Researcher: The target is a bacterial pyridine nucleotide-disulfide oxidoreductase, possibly just one domain of it: MWGTSIIKFFDLTLGRTGLTEQEAKNLQIAYAVETITASDHAGYYPGTEKMDIKLVYHKENNLLLGAQIIGKAGVDKRIDVLATALYNNMTVEQLTDLDLAYAPPYNGVWDPIQQMARKI

The starting design is a 67-residue minibinder: QNPNISMEELISFLRNGSVEHKDYIKQIWNFVPDMEGELAKEIKKKIIKIVKKAGSKELMEYIRRNQ

Predicted structure:
Amino acid sequence: MWGTSIIKFFDLTLGRTGLTEQEAKNLQIAYAVETITASDHAGYYPGTEKMDIKLVYHKENNLLLGAQIIGKAGVDKRIDVLATALYNNMTVEQLTDLDLAYAPPYNGVWDPIQQMARKI
Amino acid sequence: QNPNISMEELISFLRNGSVEHKDYIKQIWNFVPDMEGELAKEIKKKIIKIVKKAGSKELMEYIRRNQ
Repeated sequence: MWGTSIIKFFDLTLGRTGLTEQEAKNLQIAYAVETITASDHAGYYPGTEKMDIKLVYHKENNLLLGAQIIGKAGVDKRIDVLATALYNNMTVEQLTDLDLAYAPPYNGVWDPIQQMARKI
Repeated sequence: QNPNISMEELISFLRNGSVEHKDYIKQIWNFVPDMEGELAKEIKKKIIKIVKKAGSKELMEYIRRNQ
């Protein structure tokens, strides 16, 4: 399976797991993509940072195929959640069912991953 | 690898032919090509600026080939 990796570039963190869109295209997989920008934690708690999330998923059965995230905060834990979901062959819909930890300094009521999954 | 490096330090390493820092730039560039959004655009702009200031023809060619 495609790996999981994380790298820092100045104050930004870049993370990926599974297939990129180009890799899914090269494998001729029937894929779809969705991208959002979300805050890493609750907006009323100070110090929020935005992140851009891209999911690659199978368009016929919504199987998660991969993800990429760029942000200043909280990228590492979200990439690891997505890597675990990928390992377990979860669908995009199943991501919204996860009971992820919530407290205002660390998350919103809907994690950015779940905000993304709800949009799909 | 020094993750807290300043932009000017990175440019200096690249100008002096550092293989380690060239590979680091390639790694970052490979992360962004099919991402959309403002943060991906910011990264692309920073990389192009750094590579131009360093005068690295190798990295400019890499960026051009790996759009």

How does it sit?

Modeller: It lies across the target's strands. From binder helix 2, Y24 and I28 cover target I7 and F9, while F31 rests against target I7, L14, G15 and R16. Binder M35, in the next loop, and L39, in helix 3, meet target D52 and I70. Helices 1 and 3 flank target F10. All structures and outcomes here are computed, not measured, and real binding may differ.

Researcher: What does M7E+I28V do?

Modeller: Predicted binding is stronger, so this becomes the template, the design that further edits build on. In helix 1, E7 still touches target F10, and the smaller V28 still reaches target I7 and F9. Binder D34 gains a salt bridge to target K54, which may help, though neither edit can be credited alone.

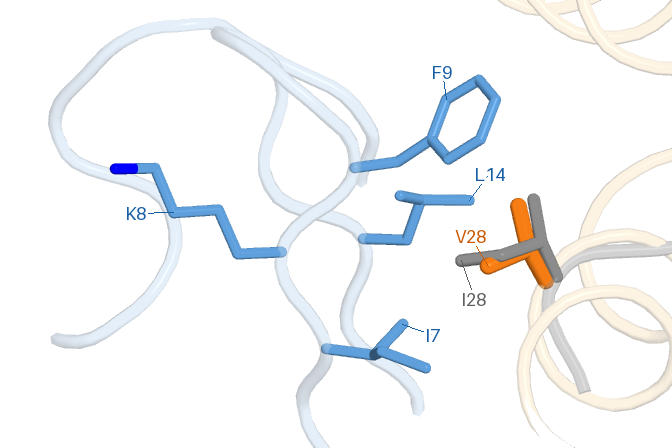
I28V near target I7, K8, F9 and L14, with the old side chain gray, the new one orange and target residues blue. Throughout, dashed lines are the polar contacts of just the one model drawn; the text counts only contacts that most of the models share.

Researcher: And F31I+K46R?

Modeller: Predicted binding is about the same, and the template stays. I31 loses the ring's contacts with target I7 and G15 but keeps L14, R16 and its backbone hydrogen bond to Q68. Binder V28 now reaches target L14, perhaps compensating. In helix 3, R46 lies against target F9 and F10 as lysine does.

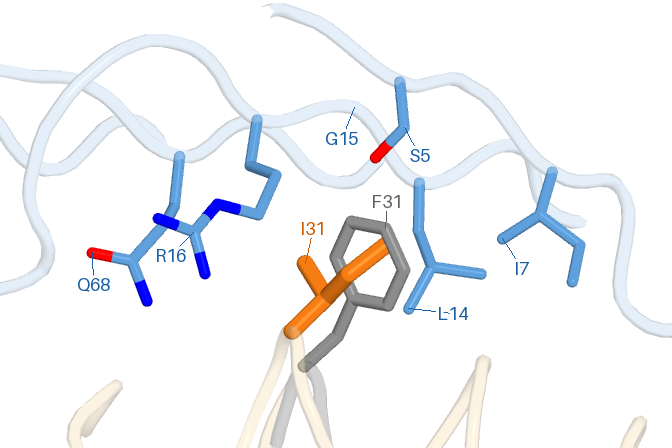
F31I beside target I7, L14, G15, R16 and Q68.

Researcher: What about L10I+M35G+E38A?

Modeller: Predicted binding is much weaker. Glycine gives up methionine's contacts with target D52, Q68 and I70, and binder D34 loses its salt bridge, although binder P33 moves against target Q68 and I70. I10 still meets target F10, and position 38 only grazes target D52 either way. An emptied, more flexible loop is the likeliest cause.

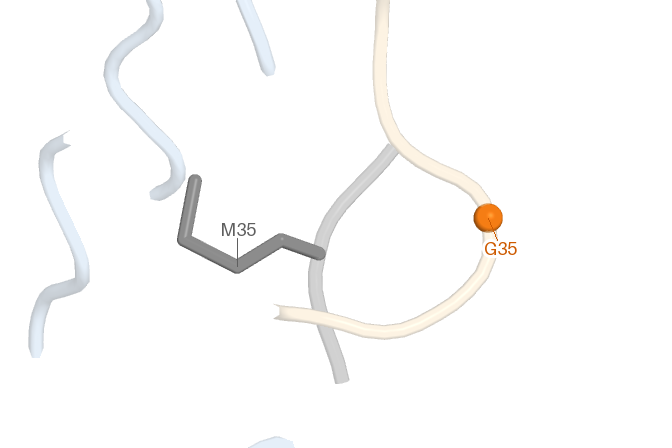
M35G, with the old binder laid onto the new pose.

Researcher: How does N2S+K41R+E42A+I47V fare?

Modeller: There is no real change in predicted binding. Near the binder's N-terminus, S2 adds a hydrogen bond to the backbone of target K8. In helix 3, A42 removes a negative charge near target D11, V47 keeps touching target F9, and R41 makes no lasting contact. The new bond and lost repulsion look helpful but bring no net gain; binder V28 also slips off target I7.

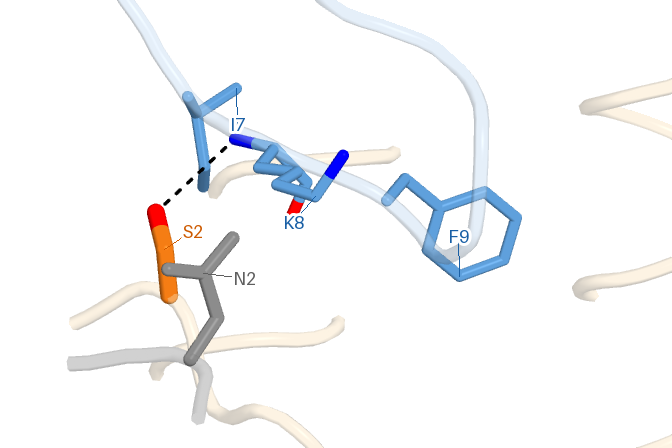
N2S near target I7, K8 and F9.

Researcher: What happens with I5D+V28W+F31Q+M35N?

Modeller: This design has far weaker predicted binding. W28 hydrogen-bonds to the backbone of target K8, while binder Y24 loses that bond and its contacts with target I7 and F9, suggesting that the bulky tryptophan displaces it. N35 lets go of the target. Q31 keeps most of the ring's contacts and bonds to target S5, and D5 stays peripheral.

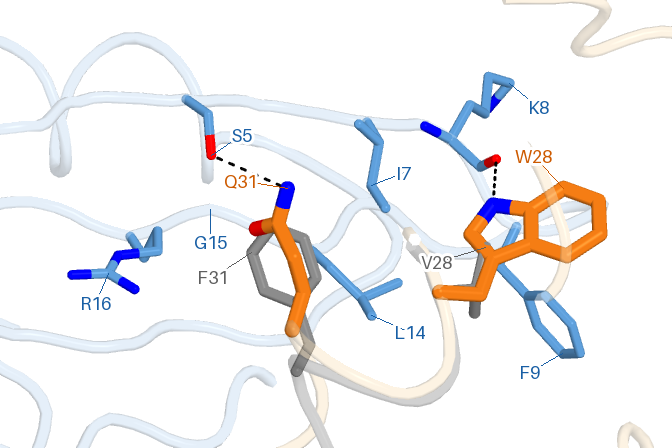
F31Q and V28W with target S5, I7, K8, F9, L14 and R16.

Researcher: And P33K+I43V+K53E?

Modeller: Binding is predicted to be stronger, and this becomes the template. The contacts don't readily explain it. Positions 33 and 53 have no stable target contact before or after, and V43, in helix 3, keeps target F9 but loses L12, L14 and I70. Helix 2 may settle differently, since binder Q27 gains target I7 and binder F31 gains target Q68 and I70.

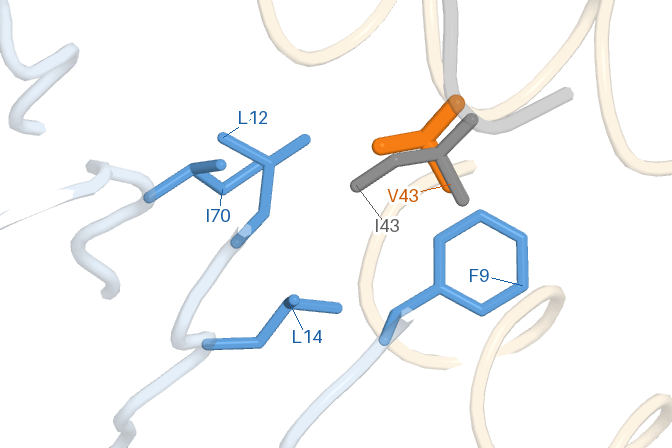
I43V beside target F9, L12, L14 and I70.

Researcher: What does Q27A+K46R do?

Modeller: It leaves predicted binding essentially unchanged. In helix 2, alanine gives up most of glutamine's contact with target I7, so that contact seems dispensable. Arginine, like lysine, offers a long hydrocarbon stem to the rings of target F9 and F10.

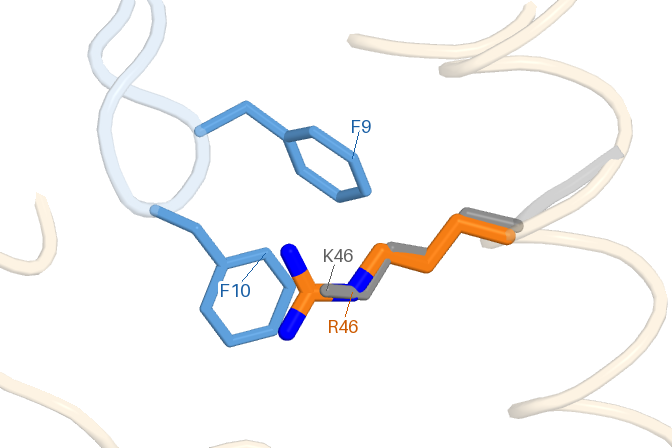
K46R beside target F9 and F10.

Researcher: How about Y24F+F31Y+L39F+K46Q?

Modeller: Predicted binding is weaker. F24 still covers target I7 and F9 but has no hydroxyl to bond with the K8 backbone. F39 shifts toward target L12, K50, G71 and K72, and the backbone bonds from binder positions 38 and 39 to target D52 disappear. Either loss could matter. Y31 bonds to target S5, and Q46 keeps lysine's contacts.

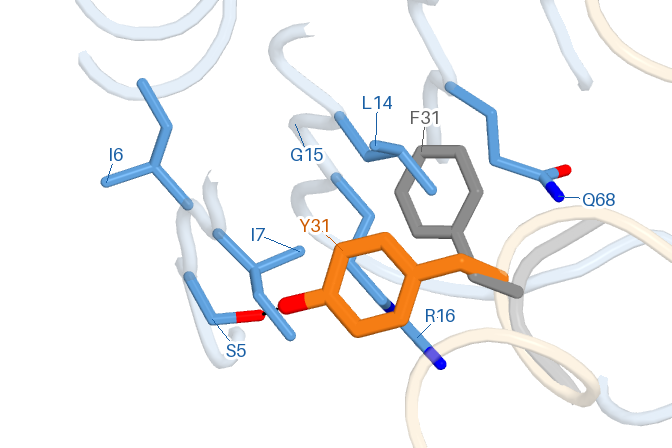
F31Y among target S5, I7, L14, G15, R16 and Q68.

Researcher: And P3F+Q27A?

Modeller: Predicted binding holds level. F3, in the N-terminal loop, loses proline's contact with target K8, and A27 only brushes target I7. Binder N2 moves against both and bonds to the K8 backbone, which may make up the difference.

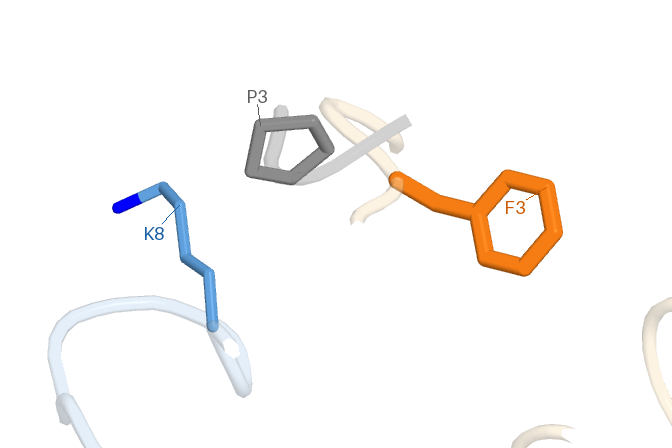
P3F near target K8.

Researcher: What comes of S6L+V28N+F31V+K46L?

Modeller: Much weaker predicted binding. N28 puts a polar amide against hydrophobic target F9 and L14, probably at a cost in shedding water. The short V31 keeps target L14 and R16 but no longer lies against G15, Q68 or I70. L6 stays at the margin and L46 retains target F9 and F10, so the helix 2 edits are the likelier cause.

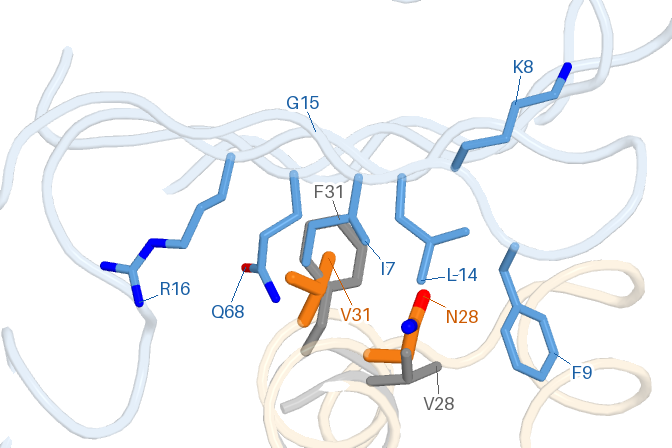
F31V and V28N with target I7, F9, L14, G15, R16 and Q68.

Researcher: What about E7P+Y24F+K46E+I47V?

Modeller: Binding is expected to be weaker. Each new side chain keeps its predecessor's nonpolar contacts, but F24 again lacks the bond to the backbone of target K8. Binder L10 also leaves target F10, possibly because proline disturbs helix 1. These effects can't be separated from the charge reversal at 46.

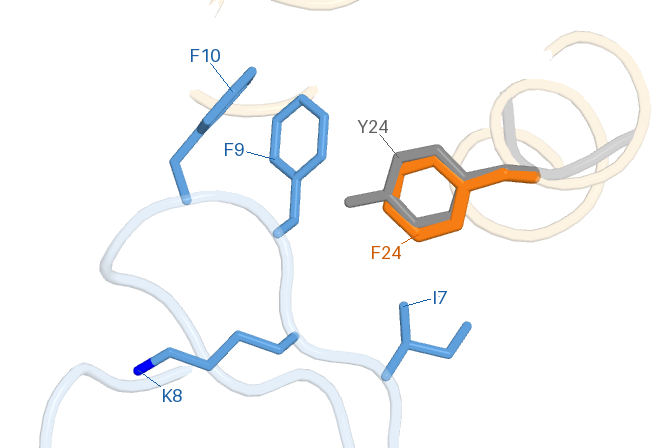
Y24F beside target I7, K8, F9 and F10.

Researcher: And V28M+F31D+M35Q+K46V?

Modeller: Predicted binding weakens sharply. D31 keeps only its backbone bond to target Q68, abandoning the surface around L14, G15 and I70, which likely suits a short, charged side chain poorly. Q35 holds target Q68 and I70 but loses K54. M28 extends from target F9 to I7 and L14, and V46 still meets target F9 and F10.

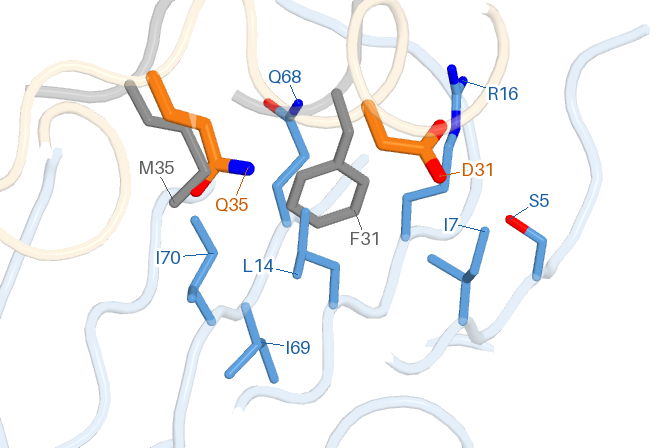
F31D and M35Q near target L14, R16, Q68, I69 and I70.

Researcher: What does V43I+K57R do?

Modeller: Predicted binding hardly moves. Restoring isoleucine recovers contact with target L12, L14 and I70, while R57, in helix 4, stays off the interface. Either branched side chain seems to serve at 43, so I43V alone probably doesn't explain the earlier gain.

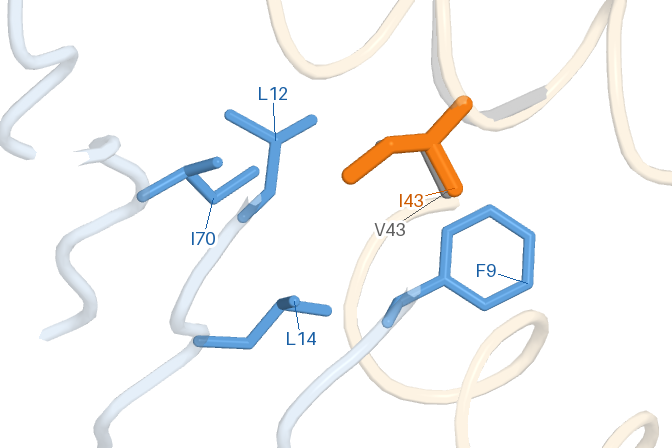
V43I beside target F9, L12, L14 and I70.

Researcher: How does E7P+Y24W fare?

Modeller: It gives weaker predicted binding. Tryptophan touches target F9 but loses tyrosine's contact with I7 and its bond to the K8 backbone, so a larger ring appears to be no substitute. P7 still meets target F10, though proline in a helix may share the blame.

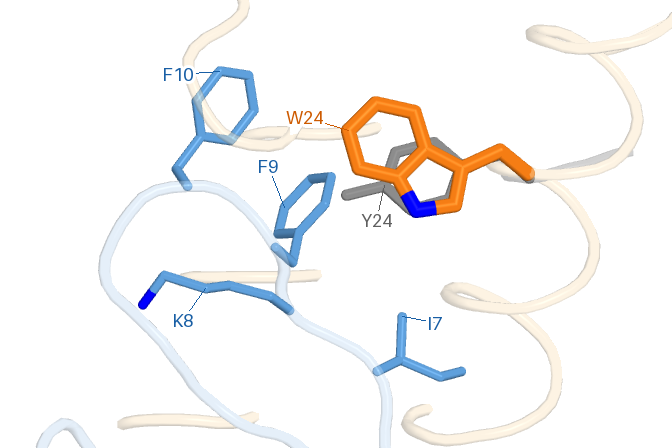
Y24W beside target I7, K8, F9 and F10.

Researcher: And F31Y+D34M+K46T?

Modeller: Predicted binding is comparable to the template's. Y31 keeps most of phenylalanine's contacts and bonds to the backbones of target G15 and I69. In the loop, M34 loses the salt bridge to target K54 but replaces a like-charge approach to target E21 with contacts to E21 and Q22. These changes may cancel. T46 still reaches target F9 and F10.

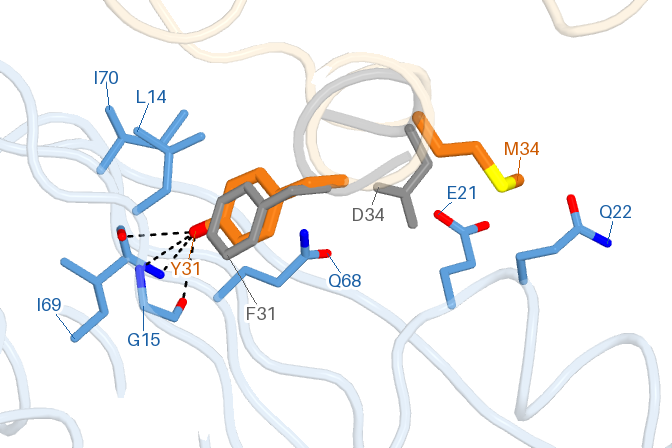
F31Y and D34M with target G15, E21, Q22, Q68 and I69.

Researcher: What about P3F+Q27A+F31H+K46R?

Modeller: No appreciable change in binding is predicted. H31 covers target I7, L14, G15 and R16 and bonds to S5, so a somewhat polar ring seems acceptable here. Binder N2 again fills in at target I7 and K8 as F3 and A27 withdraw, and R46 keeps lysine's contacts.

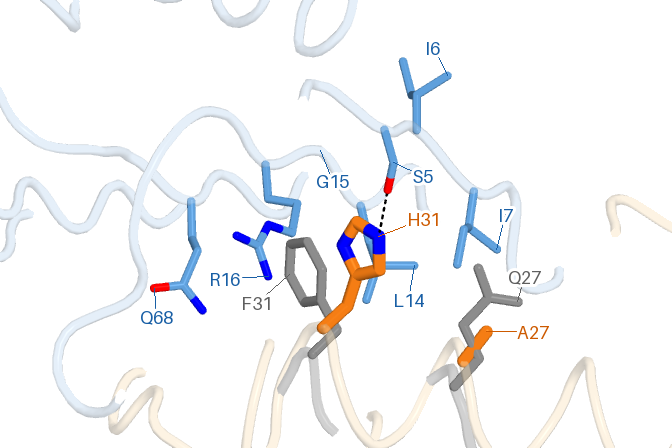
F31H and Q27A near target S5, I7, L14, G15 and R16.

Researcher: What happens with D34N+E38H+L39W?

Modeller: Predicted binding stays about level. N34 drops both the salt bridge to target K54 and the repulsion from E21. H38 reaches target K50, and W39 spreads to target L12, K50 and K72. Unlike in the F39 design, both backbone bonds to target D52 survive, which may be why this larger ring is tolerated.

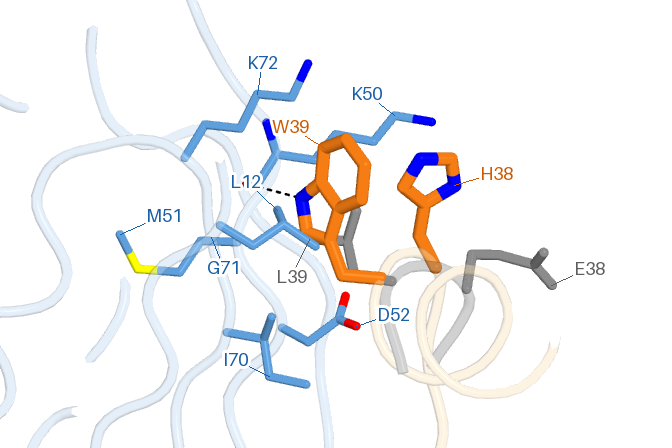
L39W and E38H among target L12, K50, D52, I70 and K72.

Researcher: And P3F+Q27A+K44R+K49R?

Modeller: Binding is predicted to be much the same. Both arginines preserve the charge at helix 3 positions that don't engage the target. F3 and A27 again pull back from target K8 and I7, while binder N2 bonds to the K8 backbone.

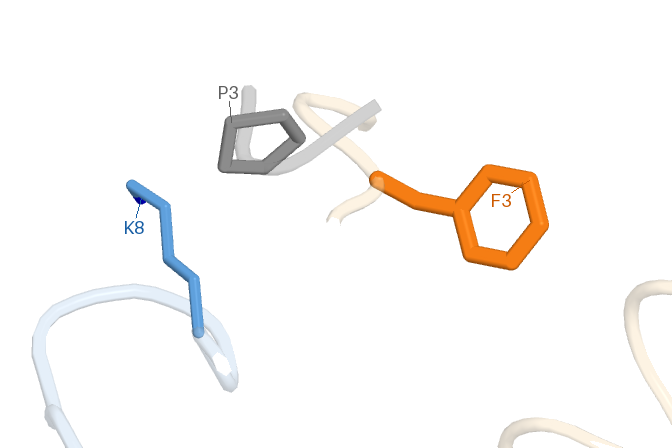
P3F beside target K8.

Researcher: What does Q27A+F31I+V32A+K46R do?

Modeller: Predicted binding is stronger, and these edits are kept. I31 trades target I70 for I7 while retaining L14, G15, R16 and Q68. Binder V28 gains target I7 and L14, and binder M35 gains target I69. A32, like valine, only skims target L14 and I70. Since Q27A+K46R alone is neutral, as is F31I+K46R on an earlier template, the smaller A32 may let helix 2 seat better with I31, but no design isolates it.

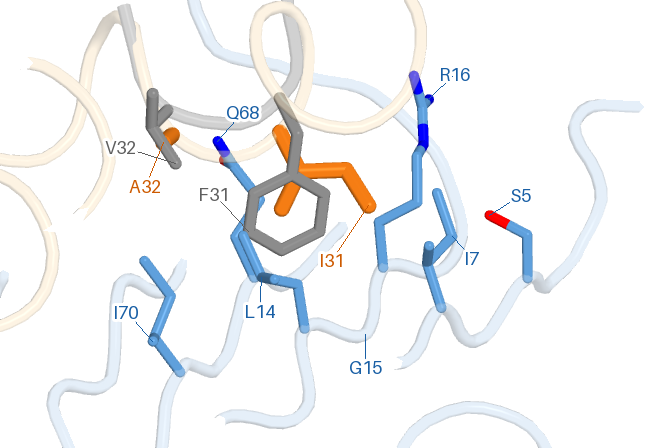
F31I and V32A with target I7, L14, G15, R16, Q68 and I70.

Researcher: Which design is best overall?

Modeller: That one, carrying M7E+Q27A+I28V+F31I+V32A+P33K+I43V+K46R+K53E. Its predicted binding is far stronger than the starting design's, and its interface is modelled with confidence. Its sequence is: QNPNISEEELISFLRNGSVEHKDYIKAVWNIAKDMEGELAKEVKKRIIKIVKEAGSKELMEYIRRNQ

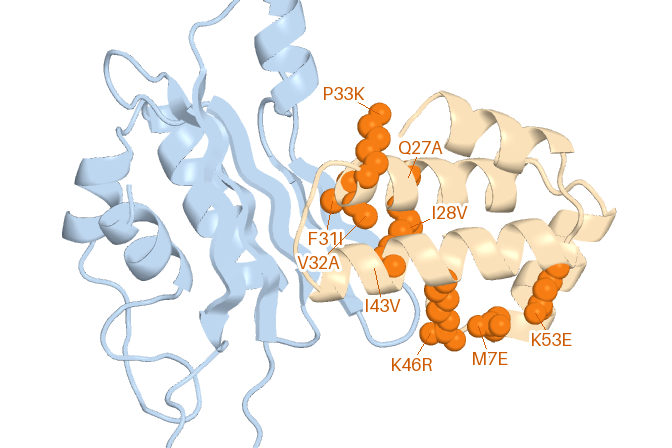
The final complex, with the target pale blue, the binder pale orange and side chains that differ from the start as orange spheres.

Researcher: What does this target want from a binder?

Modeller: The predictions favor compact hydrophobic cover over target I7, F9, L14 and I70, secured by hydrogen bonds involving backbone atoms. Because the edits come in groups, each position's role is inferred. On the binder, that means tyrosine at 24 to reach the backbone of target K8, a small branched residue at 28, isoleucine or an uncharged ring at 31, and methionine at 35 against target Q68 and I70. The best design pairs I31 with alanine at 32. Binder position 39 takes leucine or tryptophan with its backbone bond to target D52 intact, 43 takes valine or isoleucine, and 46 accepts lysine, arginine or threonine against target F9 and F10.

The predictions disfavor designs that replace binder Y24, put a bulky or polar residue at 28, place aspartate, valine or glutamine at 31, or swap M35 for glycine or an amide. Proline at 7 and phenylalanine at 39 are also suspect.